Q: Which surface of the target does this nanobody cover? The target is molybdenum cofactor biosynthesis protein D, the small subunit of molybdopterin converting factor, from Synechococcales.

Target: MLRVLLFASLRERAGWEERTLPLPSESPTARQVWEGLHLGPLLGISIAVNQQLVDADQRLKAGDELAFLPPFTGG

Starting nanobody: EVQLVESGGGLVQPGRSLTLSCAASGFTISGTLNGWYRQAPGKQRELVAMIDDDYTPYADSVKGRFTISRDNAKNSIYLQMNSLRPEDTALYYCAARDYGSPGKGYWGQGTQVTVSS

Structure prediction before any mutation:
């Protein structure tokens, strides 16, 4: 199970801020999990696993906390 | 007018500490997503820390050494930088984003941190 967190405007887009989800595969990437949420393109989204900023190719395991945060505009 | 103003940069020796401050005016920091970026000469801007409420993710290169925090009473964001290394040398920028859709983002002008013996 993954603990998935959404922050800022992503909460409004999804209609939720936290969910516990089953892993979609044995070792999914953060990109694959995002794609399964159907929230739009990943471009500019910041990703954290267990409170460490990572890239979209970061692999996940059961018990991980995965967070998505929107980009800072105008930067 | 909305502004973010960074301060606290300077020249320090390796292994020392600095605290960066970011004072917000024209809006209330407590309802925003905040972050610190840095840009070293010839390198791309790097996000080093974010804070949203009590959630504080860090870049791998600074995790365990840097701490982001927020003081709502002072309408300010801080970056405590411990065990500084020469590779931490950069211009450090504060950023904020409101929770709007689309969200509006704000940036400071930056404060220079130089870590050299």
């Amino acid at each position: 199970m993954l603990r998935v967190l959404l922050f800022a405007s992503l909460r409004e887009r999804a209609g939720w801020e936290e969910r516990t989800l089953p892993l979609p595969s044995e070792s999914p990437t953060a990109r694959q999990v995002w794609e399964g949420l159907h929230l739009g393109p990943l471009l500019g989204i910041s990703i954290a696993v267990n409170q460490q900023l990572v890239d979209a190719d970061q692999r996940l395991k059961a018990g991980d906390e995965l967070a998505f945060l929107p980009p800072f505009t105008g930067g | 007018e909305v502004q973010l103003v960074e301060s606290g940069g300077g020249l320090v020796q390796p292994g020392r500490s600095l605290t960066l401050s970011c004072a917000a005016s024209g809006f209330t920091i407590s309802g925003t997503l905040n972050g610190w970026y840095r840009q070293a000469p010839g390198k791309q801007r790097e996000l080093v820390a974010m804070i949203d409420d009590d959630y504080t993710p860090y870049a791998d290169s600074v995790k365990g050494r840097f701490t982001i925090s927020r003081d709502n009473a002072k309408n300010s964001i801080y970056l405590q930088m411990n065990s500084l290394r020469p590779e931490d040398t950069a211009l450090y920028y504060c950023a904020a984003r409101d929770y709007g859709s689309p969200g509006k983002g704000y940036w400071g002008q930056g404060t220079q941190v130089t870590v050299s013996s």

A: It covers a largely hydrophobic sheet face, including the target's L5, F7, A48 and L69, along with the N50 to L53 loop and the tail around F72. Numbering is sequential along each chain and follows no antibody scheme. All structures and binding outcomes here are computed, not measured.

Q: Each round is compared with the parent, the best design so far. What does Y55N in the binder's CDR2 do?

A: It is predicted to be severely damaging. Y55 lies against the target's L5, F7, A48, Q51 and A67 and hydrogen-bonds to its E65. With asparagine, the binder cannot be placed reliably. A short polar side chain probably cannot cover this patch.

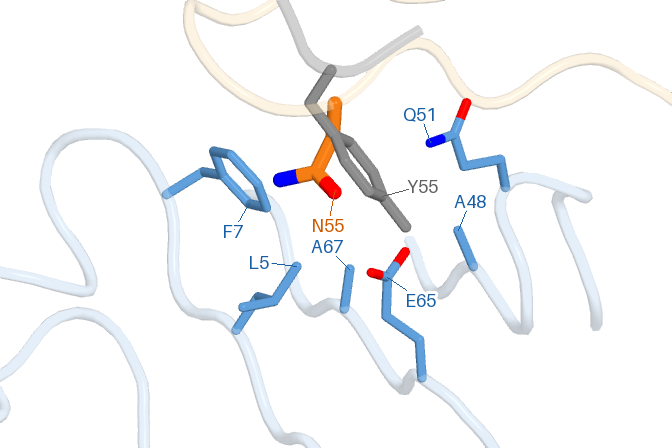
Y55N overlaid on the parent's pose, with the old side chain gray, the new one orange, and target residues including L5, F7 and E65 blue. Dashes in these pictures mark polar contacts in a single prediction; the discussion ignores those that don't recur across predictions.

Q: What about M50Y/P57L, also in CDR2?

A: Heavy damage is predicted. In the parent, M50 touches the target's S46, L69 and F72, and P57 its A48, Q51 and L53. The variant has no dependable binding geometry. Tyrosine might crowd the space a flexible methionine fills, but neither substitution is tested alone.

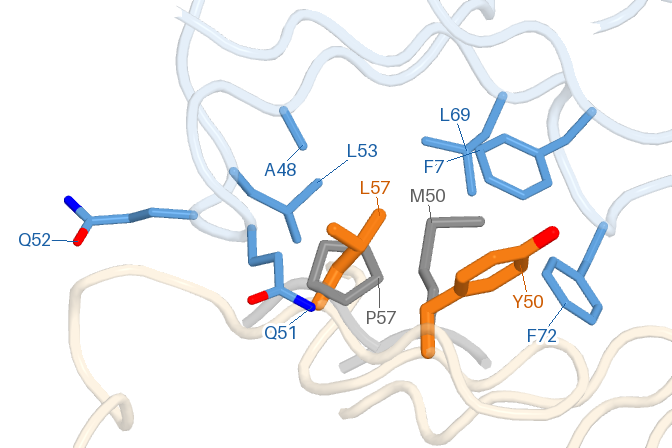
M50Y/P57L with target residues including A48, L53, L69 and F72.

Q: And M50A/Y55T?

A: This pair is also predicted to be very damaging, and no trustworthy complex emerges. Both side chains shrink, plausibly withdrawing cover from the target's L5, F7, L69 and F72, though their effects cannot be separated.

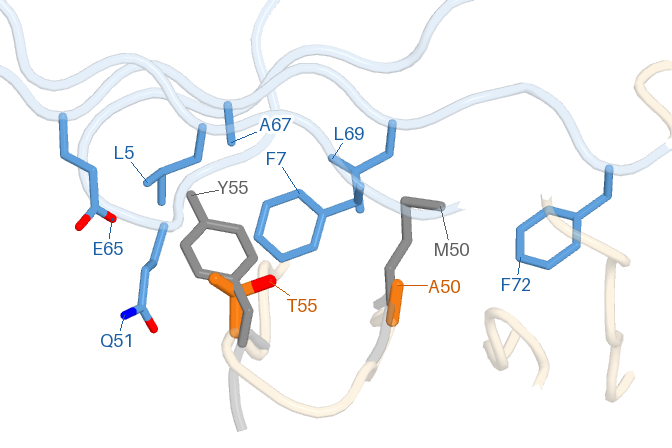
M50A/Y55T overlaid on the parent's pose, near target L5, F7, L69 and F72.

Q: How does L33I in CDR1 fare?

A: It is predicted to be strongly damaging. L33 rests on P70 and F72 in the target's tail, whereas the isoleucine variant finds no convincing placement. The two side chains are equal in size, so shape may matter: isoleucine branches closer to the backbone.

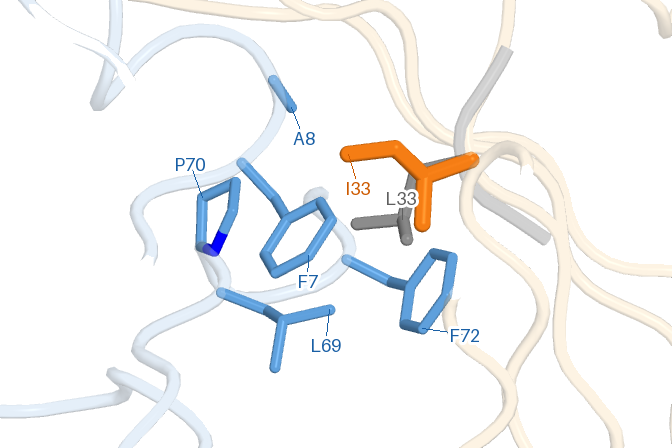
L33I overlaid on the parent's pose, near target L69, P70 and F72.

Q: What happens with P57F/Y58F?

A: The pair is predicted to be highly advantageous and becomes the parent. F57 keeps proline's contacts with the target's A48, Q51 and L53 and also reaches its F7, A67 and L69, suggesting that the ring fills out the hydrophobic face. Position 58 keeps its backbone hydrogen bonds to target Q51 and L53.

Nearby, the binder's D53 gains a salt bridge to target R11, and the backbone of its T56 bonds to target Q51, while its Y55 loses touch with target Q51 and A67.

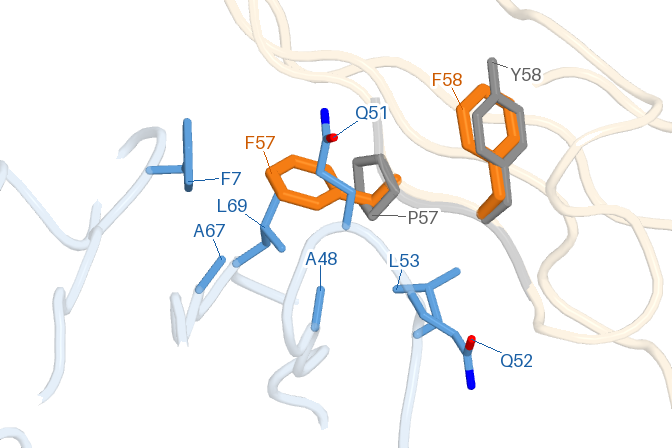
P57F/Y58F with target residues including F7, A48, L53 and L69.

Q: What if F58Y restores the tyrosine?

A: It is predicted to be tolerated, with no real change, and the parent keeps F58. The bonds to target Q51 and L53 use the main chain, which either residue supplies. This points to P57F as the source of the previous gain.

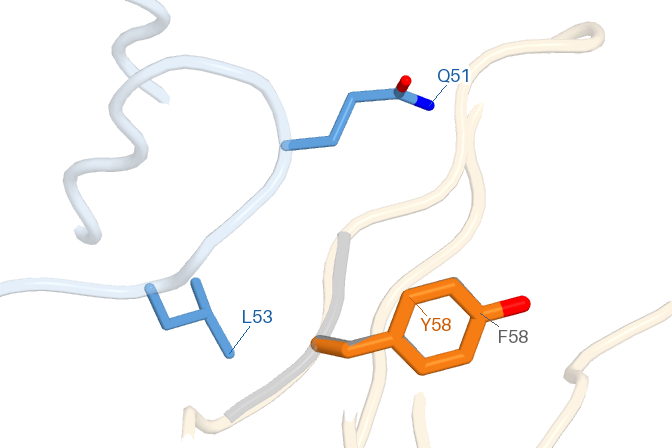
F58Y beside target Q51 and L53.

Q: In CDR3, what does G100D do?

A: On this parent it is predicted to be damaging. G100 only grazes the target's S9, and aspartate finds no lasting partner. The contacts do little to explain the loss.

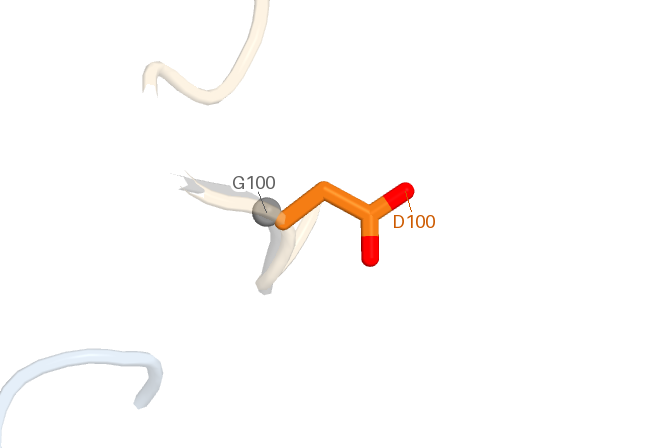
G100D, with no target residue close enough to be drawn.

Q: And F57Q?

A: The prediction is severe damage. The ring that spanned the sheet, meeting target F7, A48, A67 and L69, is gone, and the binder's position becomes uncertain. A polar amide seems a poor match for that nonpolar surface.

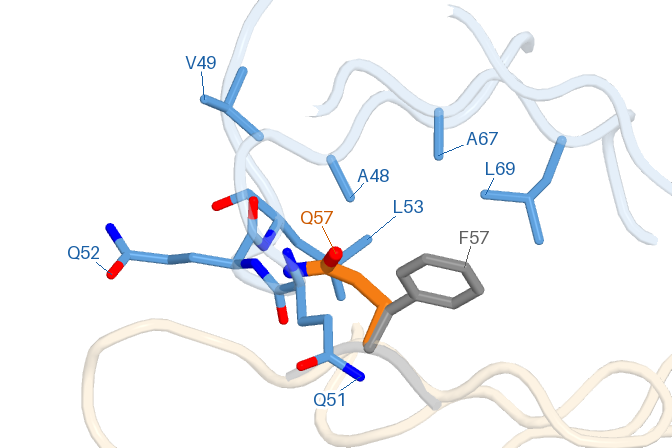
F57Q overlaid on the parent's pose, near target A48, L53, A67 and L69.

Q: How does R97Y in CDR3 compare?

A: It is predicted to be highly damaging. R97 lies along the target's P70 and F72 and hydrogen-bonds to its S9 and the backbone of its P71 and G74. Tyrosine yields no reliable complex, perhaps because it lacks arginine's flexible reach and multiple donors.

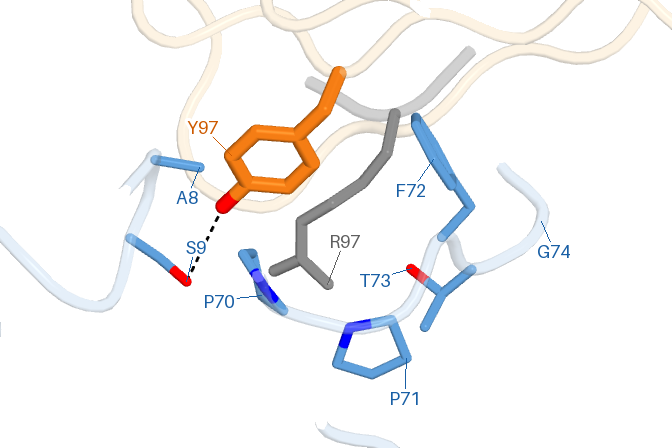
R97Y with target residues including S9, P70, P71 and F72.

Q: What about Y99L?

A: This is predicted to be very damaging, although leucine touches target A8 just as tyrosine does. Elsewhere, the salt bridge with target R11 passes from the binder's D53 to its D52, which loses a hydrogen bond to the backbone of target A8. A flat ring at 99 may help organize this corner.

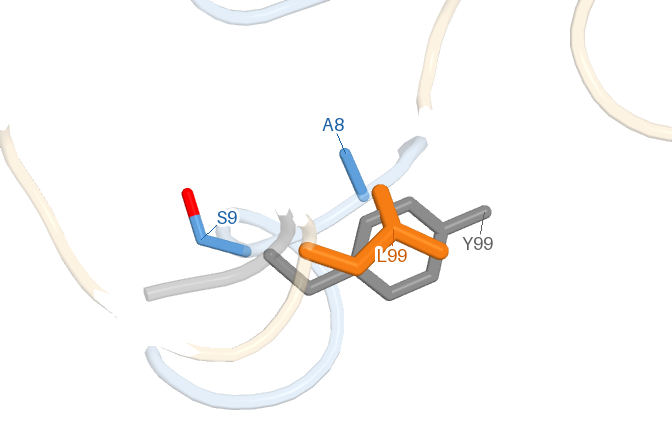
Y99L beside target A8 and S9.

Q: And Y99H at the same position?

A: Histidine is predicted to be tolerated, about level with the parent, which stays. It retains the contact with target A8 and adds a backbone hydrogen bond with target S9. That fits a preference for an aromatic ring here.

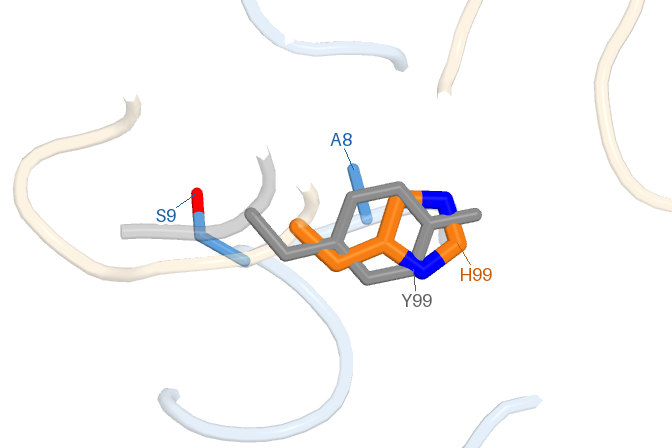
Y99H beside target A8 and S9.

Q: Back in CDR2, what does Y55K do?

A: It is predicted to be damaging. In this parent Y55 covers the target's L5 and F7. Lysine touches target F7 and Q51 and forms a salt bridge with E65, but gives up L5 and sits near the target's positively charged R3. The binder's D52 also gains a salt bridge to target R11. Lost packing and repulsion may outweigh the new charge pairs.

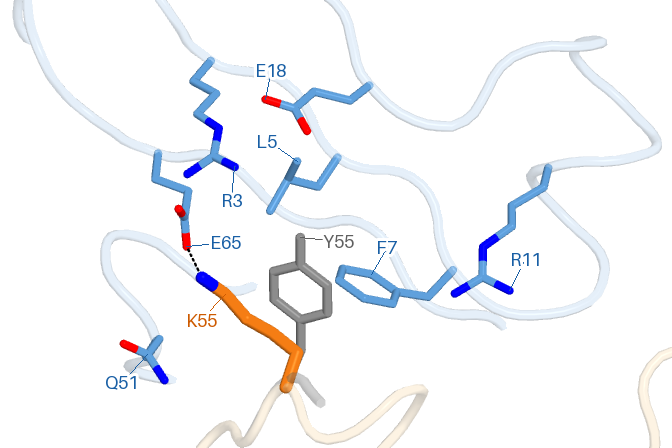
Y55K with target residues including R3, L5, F7 and E65.

Q: What comes of G105S in CDR3?

A: It is predicted to be advantageous and is carried forward. Glycine scarcely meets the target's F72 and T73, while serine sits against both and hydrogen-bonds to the backbone and side chain of T73. The binder's R45 and W107 also gain contact with target G75, though its R97 loses the bond to target S9. A small hydroxyl side chain probably helps secure the tail.

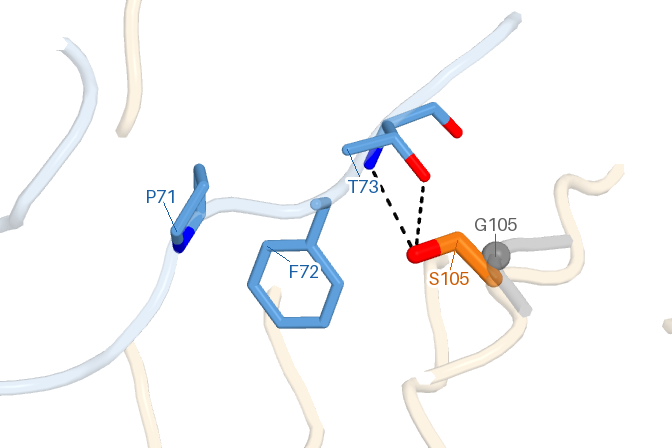
G105S beside target P71, F72 and T73.

Q: With S105 in place, how does F58Y/Y99H do?

A: The pair is predicted to be tolerated, without clear gain, so the parent stands. Position 58 still bonds to target Q51 and L53, and H99 still meets target A8. The binder's R97 regains its bond to target S9, while its D52 loses the one to target A8.

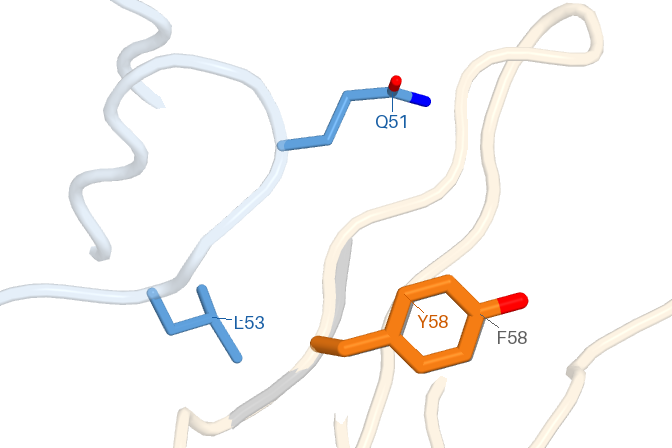
F58Y beside target Q51 and L53.

Q: And F58Y alone on this parent?

A: Again it is predicted to be neutral, and it is not kept. The backbone pairing with target Q51 and L53 persists with or without the hydroxyl.

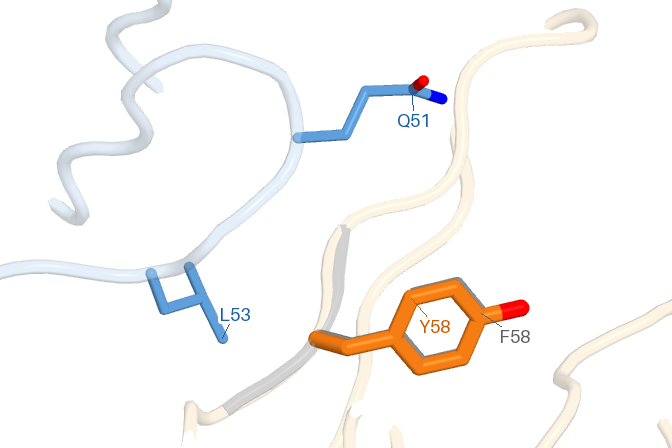
F58Y with target Q51 and L53.

Q: What about Y99H alone?

A: Predictions call it tolerated, leaving the parent unchanged. Histidine stays against target A8, and the binder's R97 recovers its bond to target S9 without evident benefit.

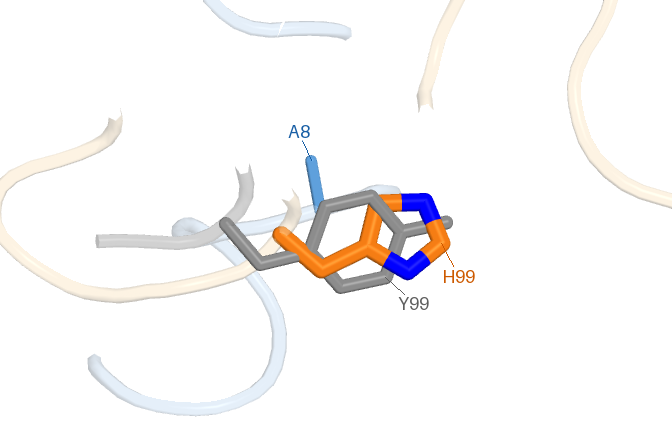
Y99H beside target A8.

Q: How does G100D fare on the parent carrying S105?

A: Here it is predicted to be advantageous, and it is kept. Where glycine brushed target S9, aspartate lies against target E12, despite their like charges. The binder's Y99 gains hydrogen bonds to the backbone of target A8 and S9, and its R97 bonds to S9 again. Meanwhile, its L33 and D52 lose contacts with target A8, and its M50 with target S46.

The loop may settle differently. The same substitution was predicted to be damaging without S105, so its value appears to depend on that serine, though the contacts do not show why.

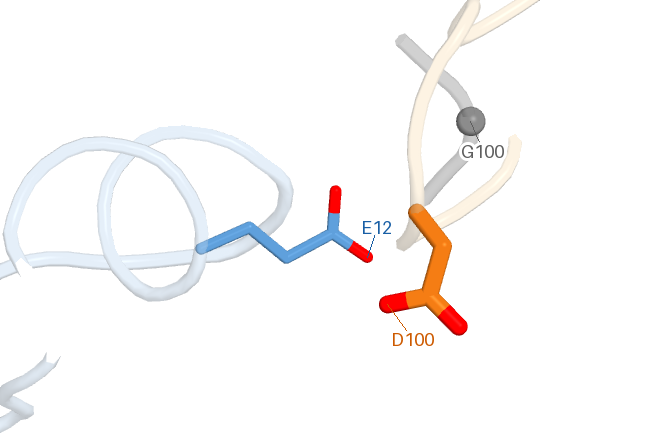
G100D beside target E12.

Q: Which design ranks best overall?

A: The one carrying P57F/Y58F/G100D/G105S, which has a confidently modelled interface and is predicted to be far better than the start.

Its sequence: EVQLVESGGGLVQPGRSLTLSCAASGFTISGTLNGWYRQAPGKQRELVAMIDDDYTFFADSVKGRFTISRDNAKNSIYLQMNSLRPEDTALYYCAARDYDSPGKSYWGQGTQVTVSS

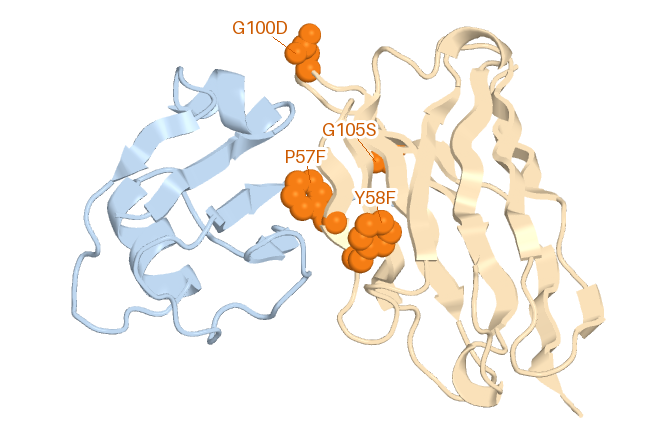
The whole final complex, with the target pale blue, the binder pale orange, and side chains that differ from the start as orange spheres.

Q: What does this target want from a binder?

A: The predictions favor aromatic cover for the hydrophobic sheet from the binder's F57 and Y55, beside backbone pairing at 58, where phenylalanine and tyrosine serve equally. Around the target's F72 and the rest of its tail, the favored designs keep the binder's L33, Y37, M50 and W107 for packing, with R97 and a small serine at 105 for hydrogen bonds. Position 99 suits a ring, either tyrosine or histidine, and aspartate at 100 is favored only alongside S105.

They disfavor short polar residues or lysine at 55, glutamine at 57, isoleucine at 33, tyrosine at 97 and leucine at 99. Replacing M50 also looks risky, though it changes only in pairs.